Point mutations in a minibinder against a Cryobacterium DUF1801 protein

The target is a DUF1801 domain-containing protein from Cryobacterium.

Target sequence: MHLTSTLTSAPTEFHVDAPAIATVAAAAAAKPTTIAEYVAVPAEPLATVVGLLRDKFDLALPETSTELWHGHPVWLDDDLPVAGFKAYPTFVTVLFWRGQAITDDSGKLNASGSAEMSEYKLKSVDDFDSDLFDVWLQQVRELEAA

Starting binder sequence: MKKLTEEEYLALAKLLYEVVIGPSYEDFEEVSPEGYALEKFLLEKFSLKQRRRIERIAYRMYRRSQQQ

All structures and binding effects described here are computed predictions, not measurements.

1. The first mutant carries F28D, in a loop of the binder, and its predicted affinity is higher than that of the starting design. F28 rests against target H72, F85, K86 and L95. Aspartate gives up that packing for a salt bridge with target K86 and a hydrogen bond to target Y88, while binder Y25 also picks up contacts with K86. A negative charge beside this lysine may be worth more than an aromatic ring. The mutant becomes the template, the best design so far and the one to which the next mutation is applied.

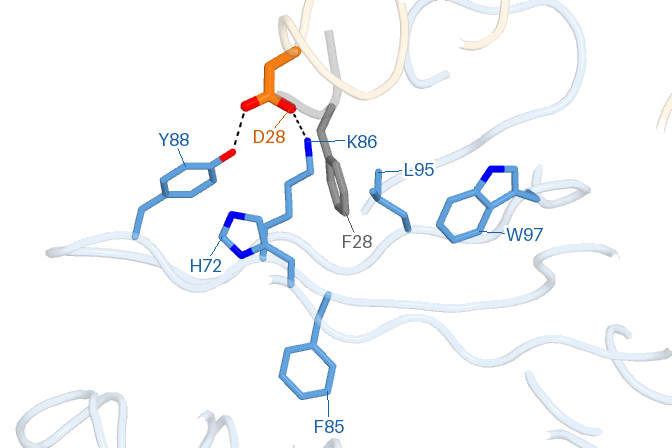
F28D, with the old side chain in gray, the new one in orange, and target residues including H72, F85, K86 and Y88 in blue. In every panel, a dashed line is a polar contact in that particular model; only those that persist from model to model count as bonds in the text.

2. R63K, in helix 3, leaves predicted binding about the same. Lysine keeps the arginine's salt bridges with target E67 and D79 and its contact with target W69, but leans on D79 in place of target L76. Either positive side chain appears able to serve these acidic residues. The template keeps R63.

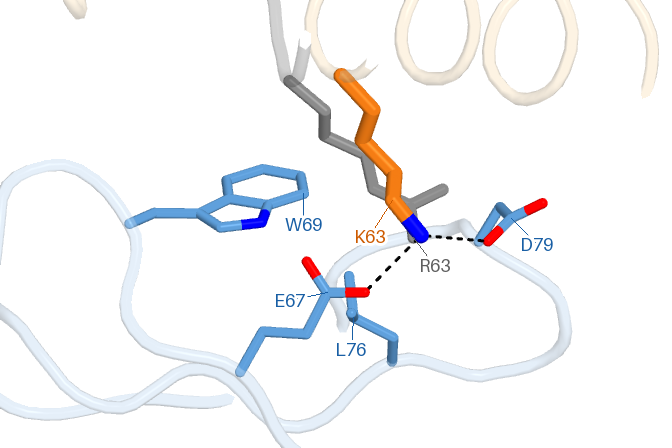
R63K beside target E67, W69, L76 and D79.

3. With R56N, also in helix 3, predicted binding is much weaker. R56 forms a salt bridge with target D78, hydrogen bonds to its backbone and lies against target L80. Asparagine retains only the L80 contact. It is shorter and uncharged, so it probably cannot hold the target's acidic loop as arginine does. The mutation is dropped.

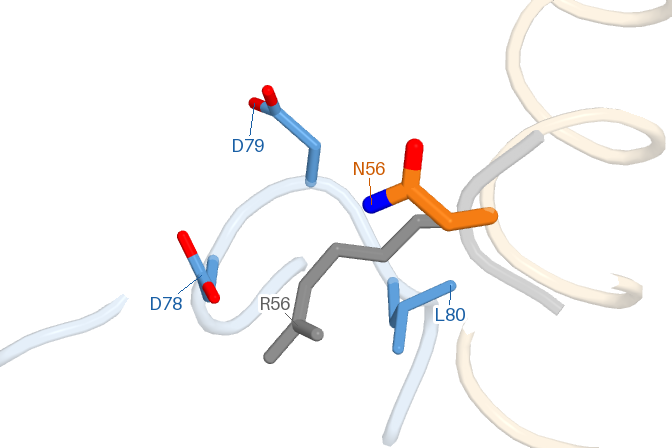
R56N with target D78, D79 and L80.

4. The loop mutant V31D underperforms the template in silico by a wide margin. V31 sits against target S114, and its backbone hydrogen bonds to the backbone of target G113. Aspartate loses both interactions and only grazes G113. A carboxylate is costly to pull out of water without a suitable partner, which may explain why even a backbone bond suffers from this side-chain change. V31 stays.

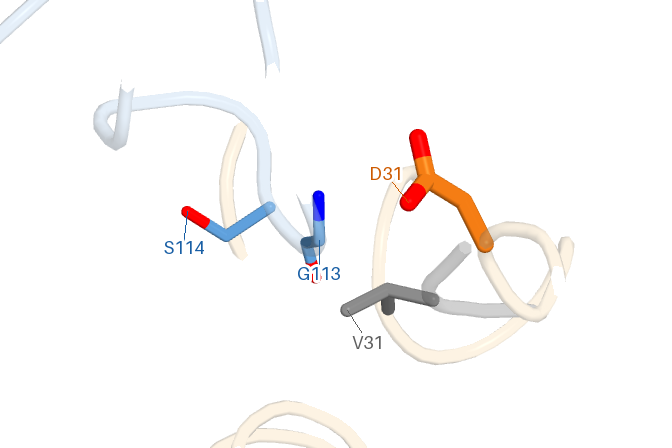
V31D next to target G113 and S114.

5. E55Q, in helix 3, is predicted to be helpful. E55 makes a salt bridge with target R98 but also lies close to the negative charge of target E116. Glutamine, similar in size but neutral, gives up the salt bridge and hydrogen bonds to E116. Nearby, binder R52 gains a salt bridge with target E144. Relieving the repulsion seems to outweigh the lost attraction. The template now carries F28D and E55Q.

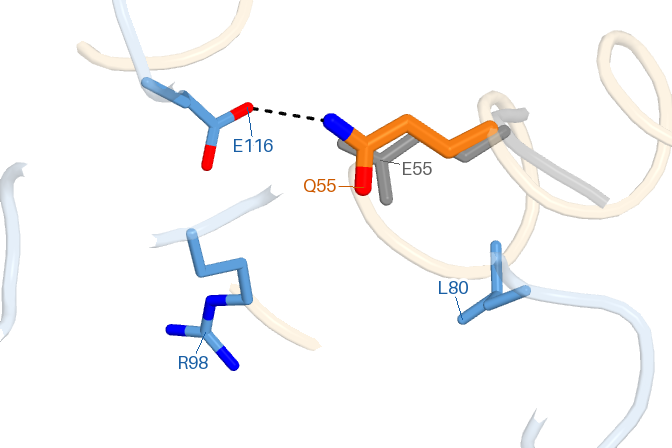
E55Q among target L80, R98 and E116.

6. Y62L, toward the end of helix 3, is predicted to be harmless. Leucine lies against target W69 just as tyrosine does, suggesting that a nonpolar side chain can cover this part of the tryptophan without being aromatic. With no clear gain, the template keeps Y62.

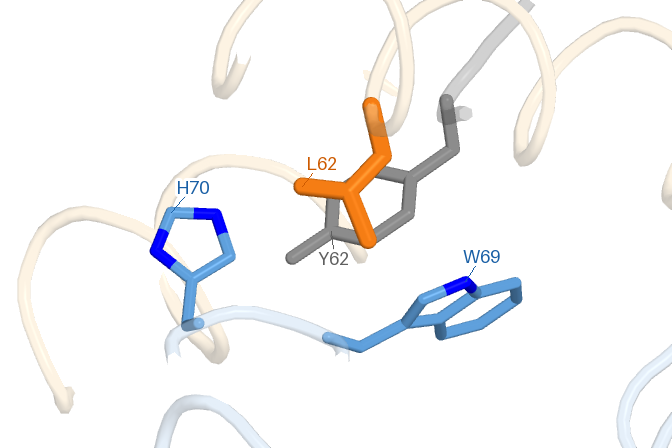
Y62L beside target W69 and H70.

7. Y62F, at the same position, performs on a par with the template in silico. Phenylalanine preserves the contact with target W69 and also touches target H70. The tyrosine hydroxyl, which is all that this mutation removes, appears to contribute little in this template. The mutation is not carried forward.

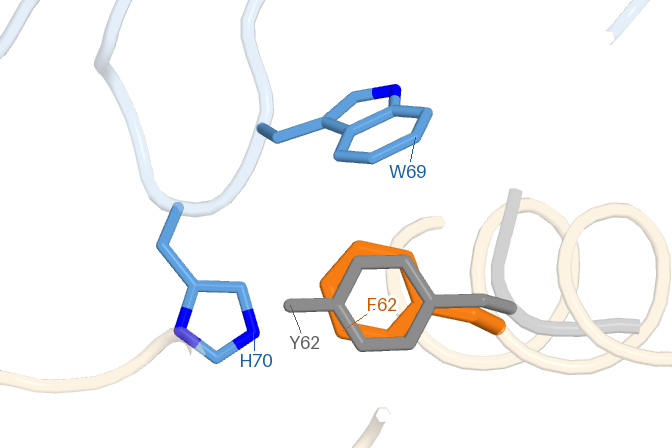
Y62F with target W69 and H70.

8. Predicted affinity is essentially unchanged by K40L, in helix 2. Lysine and leucine alike make only glancing contact with target A115. The position probably lies too far toward the edge of the interface for a swap from charged to nonpolar to matter. K40 remains.

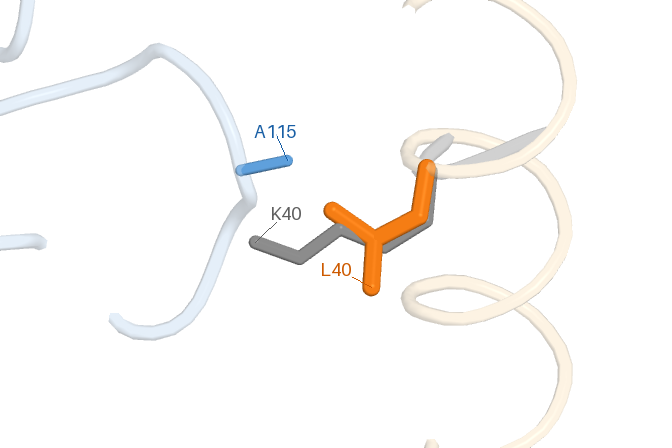
K40L near target A115, with the old binder overlaid on the new pose.

9. Y59E, in helix 3, is predicted to be very harmful. Y59 nestles against target W69, P81 and W97 and hydrogen bonds to W97. The glutamate mutant cannot be placed reliably on the target, so its contacts are unknown. A likely reason is that a smaller, charged side chain cannot replace an aromatic ring among tryptophans and a proline. The template keeps Y59.

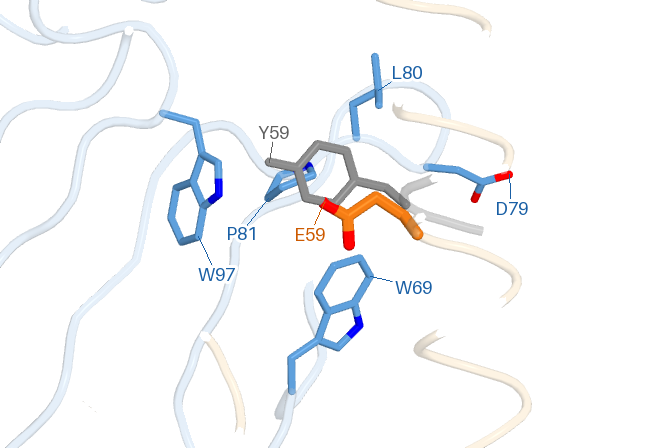
Y59E with target W69, D79, L80, P81 and W97.

10. Y36R, in helix 2, gives weaker predicted binding. Y36 lies along target G113, S114 and A115 and hydrogen bonds to the backbone of G113 and S114. Arginine finds no stable contact, and binder V31 also loses its hold on this loop. The flat, rigid tyrosine plausibly fits this run of small residues better than a flexible, charged chain does. Y36 is retained.

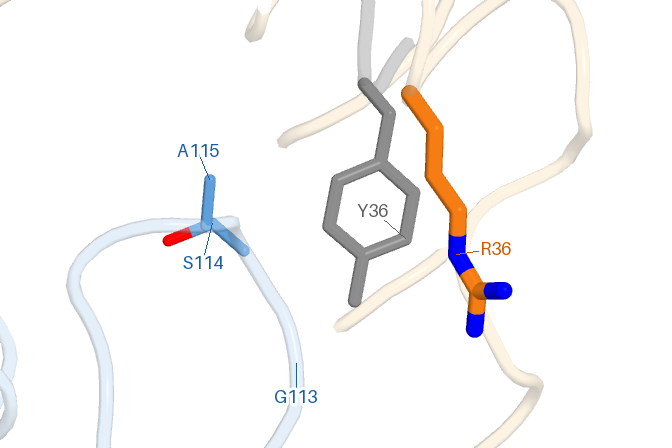
Y36R by the target loop of G113, S114 and A115.

11. R63K, now made in the template containing E55Q, outperforms that template in silico. As in mutant 2, lysine keeps the salt bridges with target E67 and D79 and the contact with target W69, and trades packing against target L76 for D79. Elsewhere, binder Y25 leaves target K86 and hydrogen bonds to target H70 and W97, and binder L48 meets target R98. These shifts also occur in mutant 2, so they do not explain the different outcome. The comparison suggests that a mutation's value can depend on the surrounding sequence. The template now carries F28D, E55Q and R63K.

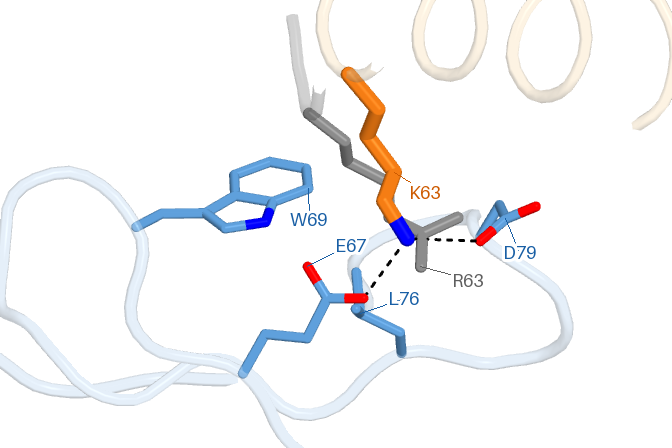
R63K shown with target E67, W69, L76 and D79.

12. For Y62H, predicted affinity is lower. In this template Y62 rests on target W69 and hydrogen bonds to target H70. Histidine merely brushes H70, and the neighboring binder K63 also loses contact with W69. Since leucine and phenylalanine keep the W69 contact and are tolerated in the previous template, the position seems to need nonpolar bulk more than a ring as such. Y62 stays.

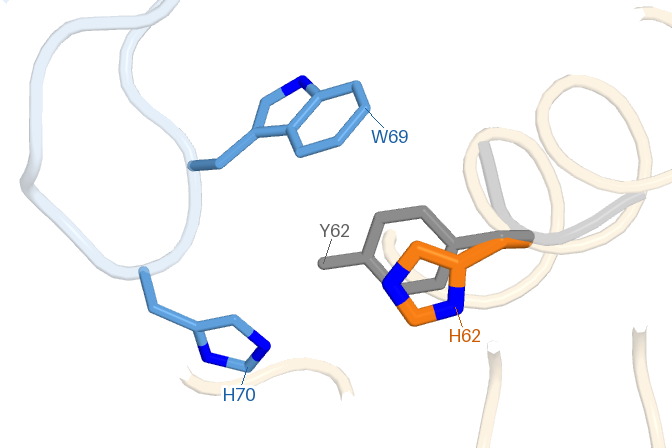
Y62H next to target W69 and H70.

13. E39N, in helix 2, makes predicted binding much weaker. E39 touches target A115 and hydrogen bonds to its backbone. Asparagine only skims target S114 and A115, and binder Y36 loses its own contact with A115. The shorter side chain probably fails to reach the backbone, although the mutation changes length and charge together. It is discarded.

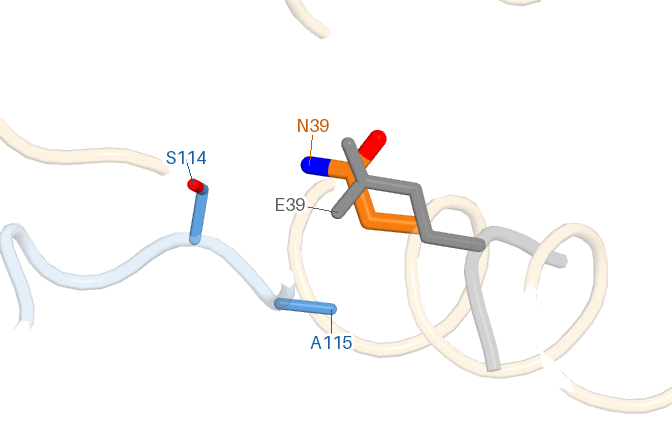
E39N beside target S114 and A115.

14. The Y36N mutant has far lower predicted affinity than the template. Like arginine, asparagine makes no lasting contact with the target, so the tyrosine's packing and backbone hydrogen bonds along target G113 to A115 disappear. Both replacements can form hydrogen bonds in principle, which suggests that the shape and reach of tyrosine are what count. The template is unchanged.

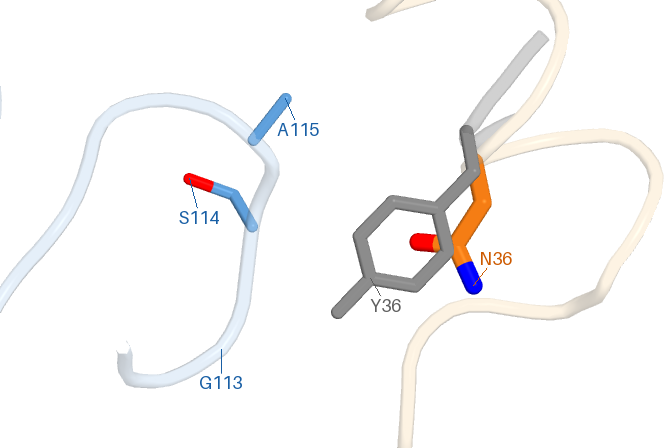
Y36N with target G113, S114 and A115.

15. R56G underperforms in silico. Here R56 hydrogen bonds to the backbone of target D77 and D78, forms a salt bridge with D78 and lies against target L80. Glycine leaves only a faint contact with L80, and binder R60 loses its salt bridge with D78 as well. A looser grip on the acidic loop is the likely cause, though the contacts do not explain why glycine costs less than asparagine does in an earlier template. R56 is kept.

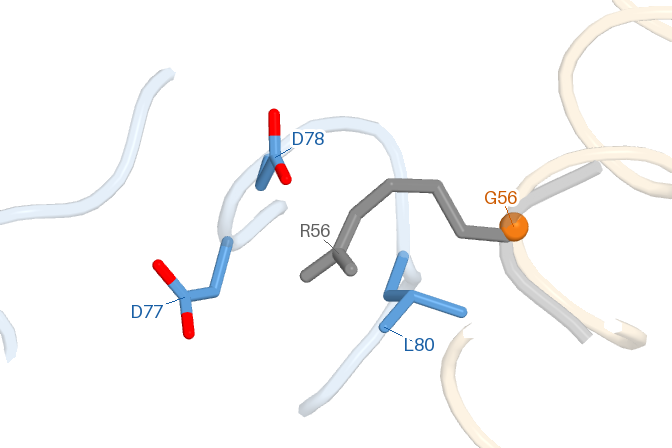
R56G near target D77, D78 and L80.

16. With L48R, in helix 3, predicted affinity is much lower. L48 fits against target R98, L143 and A146. Arginine replaces this packing with hydrogen bonds to the backbone of L143 and A146, the binder shifts on the target, and binder Y25 loses its contacts with target W69, H70 and W97. A longer, positive side chain may be hard to accommodate beside R98 without disturbing the rest of the interface. The template keeps L48.

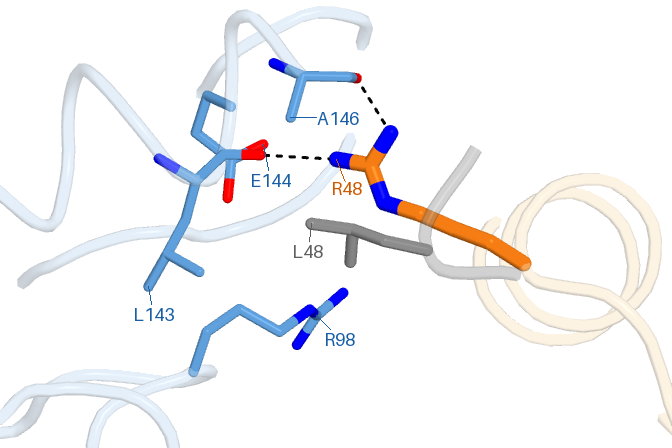
L48R among target R98, L143, E144 and A146.

17. R60L, further along helix 3, is predicted to be strongly harmful. R60 forms salt bridges with target D78 and D79. Leucine still touches D79 but cannot pair with either charge, and binder R52 loses its salt bridge with target D77. Contact alone seems to be a poor substitute for complementary charge at this loop. R60 stays.

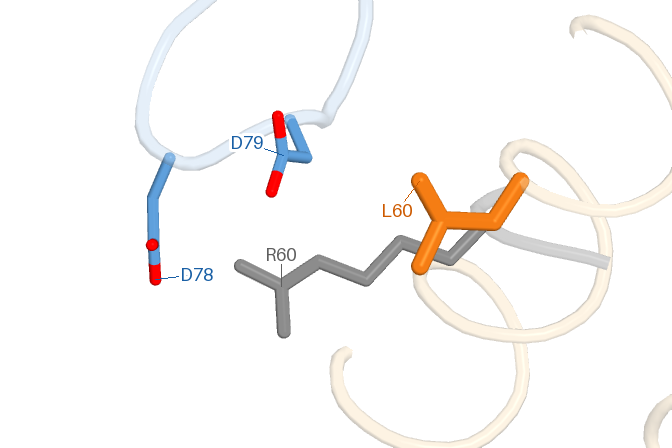
R60L beside target D78 and D79.

18. Predicted binding is far weaker for R56H. Histidine hydrogen bonds to the side chain and backbone of target D78 and still meets target L80, but the salt bridge with D78 and the bond to the backbone of target D77 are gone. Histidine is mostly uncharged at neutral pH. Together with the asparagine and glycine mutants, this points to a need for arginine's charge, its reach or both. The mutation is not kept.

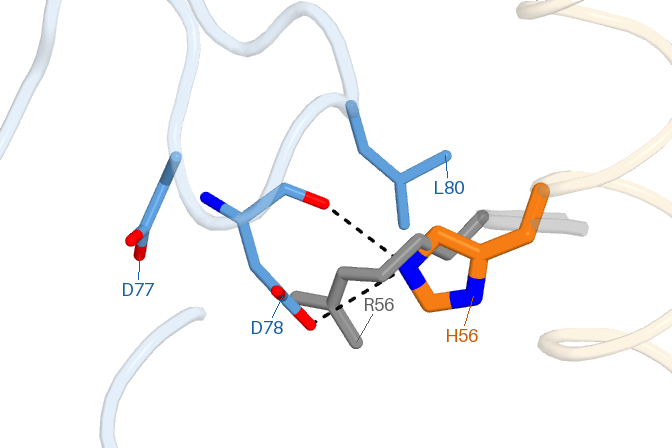
R56H with target D77, D78 and L80.

The best design overall is mutant 11, which combines F28D, E55Q and R63K. Its predicted binding is much stronger than that of the starting design, and its interface is modelled with confidence.

Final binder sequence: MKKLTEEEYLALAKLLYEVVIGPSYEDDEEVSPEGYALEKFLLEKFSLKQRRRIQRIAYRMYKRSQQQ

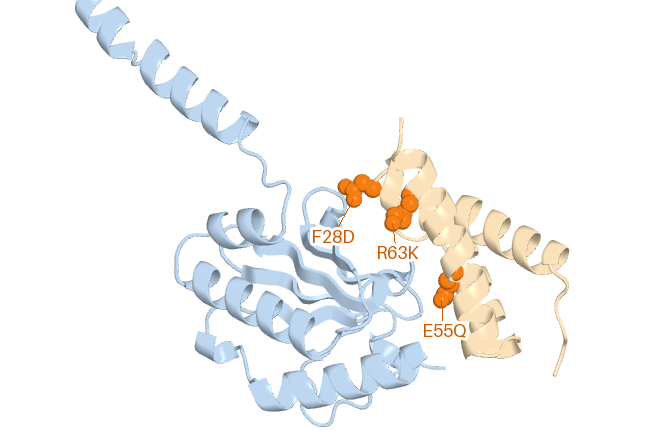
The whole final complex, with the target in pale blue, the binder in pale orange and the side chains changed by F28D, E55Q and R63K as orange spheres.

Against this target, the predictions favor long, positive side chains on binder helix 3, facing the acidic stretch of target D77 to D79. Binder R56 and R60 are central, and every replacement tried for them weakens predicted binding. Binder R52 adds salt bridges with target D77 and E144, though it is never mutated. Binder position 63 pairs with target E67 and D79, with lysine preferred to arginine once Q55 is present.

The predictions also favor aromatic or nonpolar side chains against target W69: tyrosine at binder position 59, and tyrosine, phenylalanine or leucine at 62 in preference to histidine. Binder L48 supplies nonpolar packing near the target's C-terminus. The target loop from G113 to A115 is held by close fit and backbone hydrogen bonds from binder Y36 and E39, with V31 resting alongside, while binder position 40 accepts either lysine or leucine.

Near target E116, neutral glutamine is favored over glutamate at binder position 55. Aspartate is favored over phenylalanine at binder position 28, although its salt bridge with target K86 is not an established contact in the final model. The changes to avoid, on these predictions, are placing charges at the packing positions 31, 36, 48 and 59, shortening Y36 or E39, and removing the arginines that face the target's acidic loop.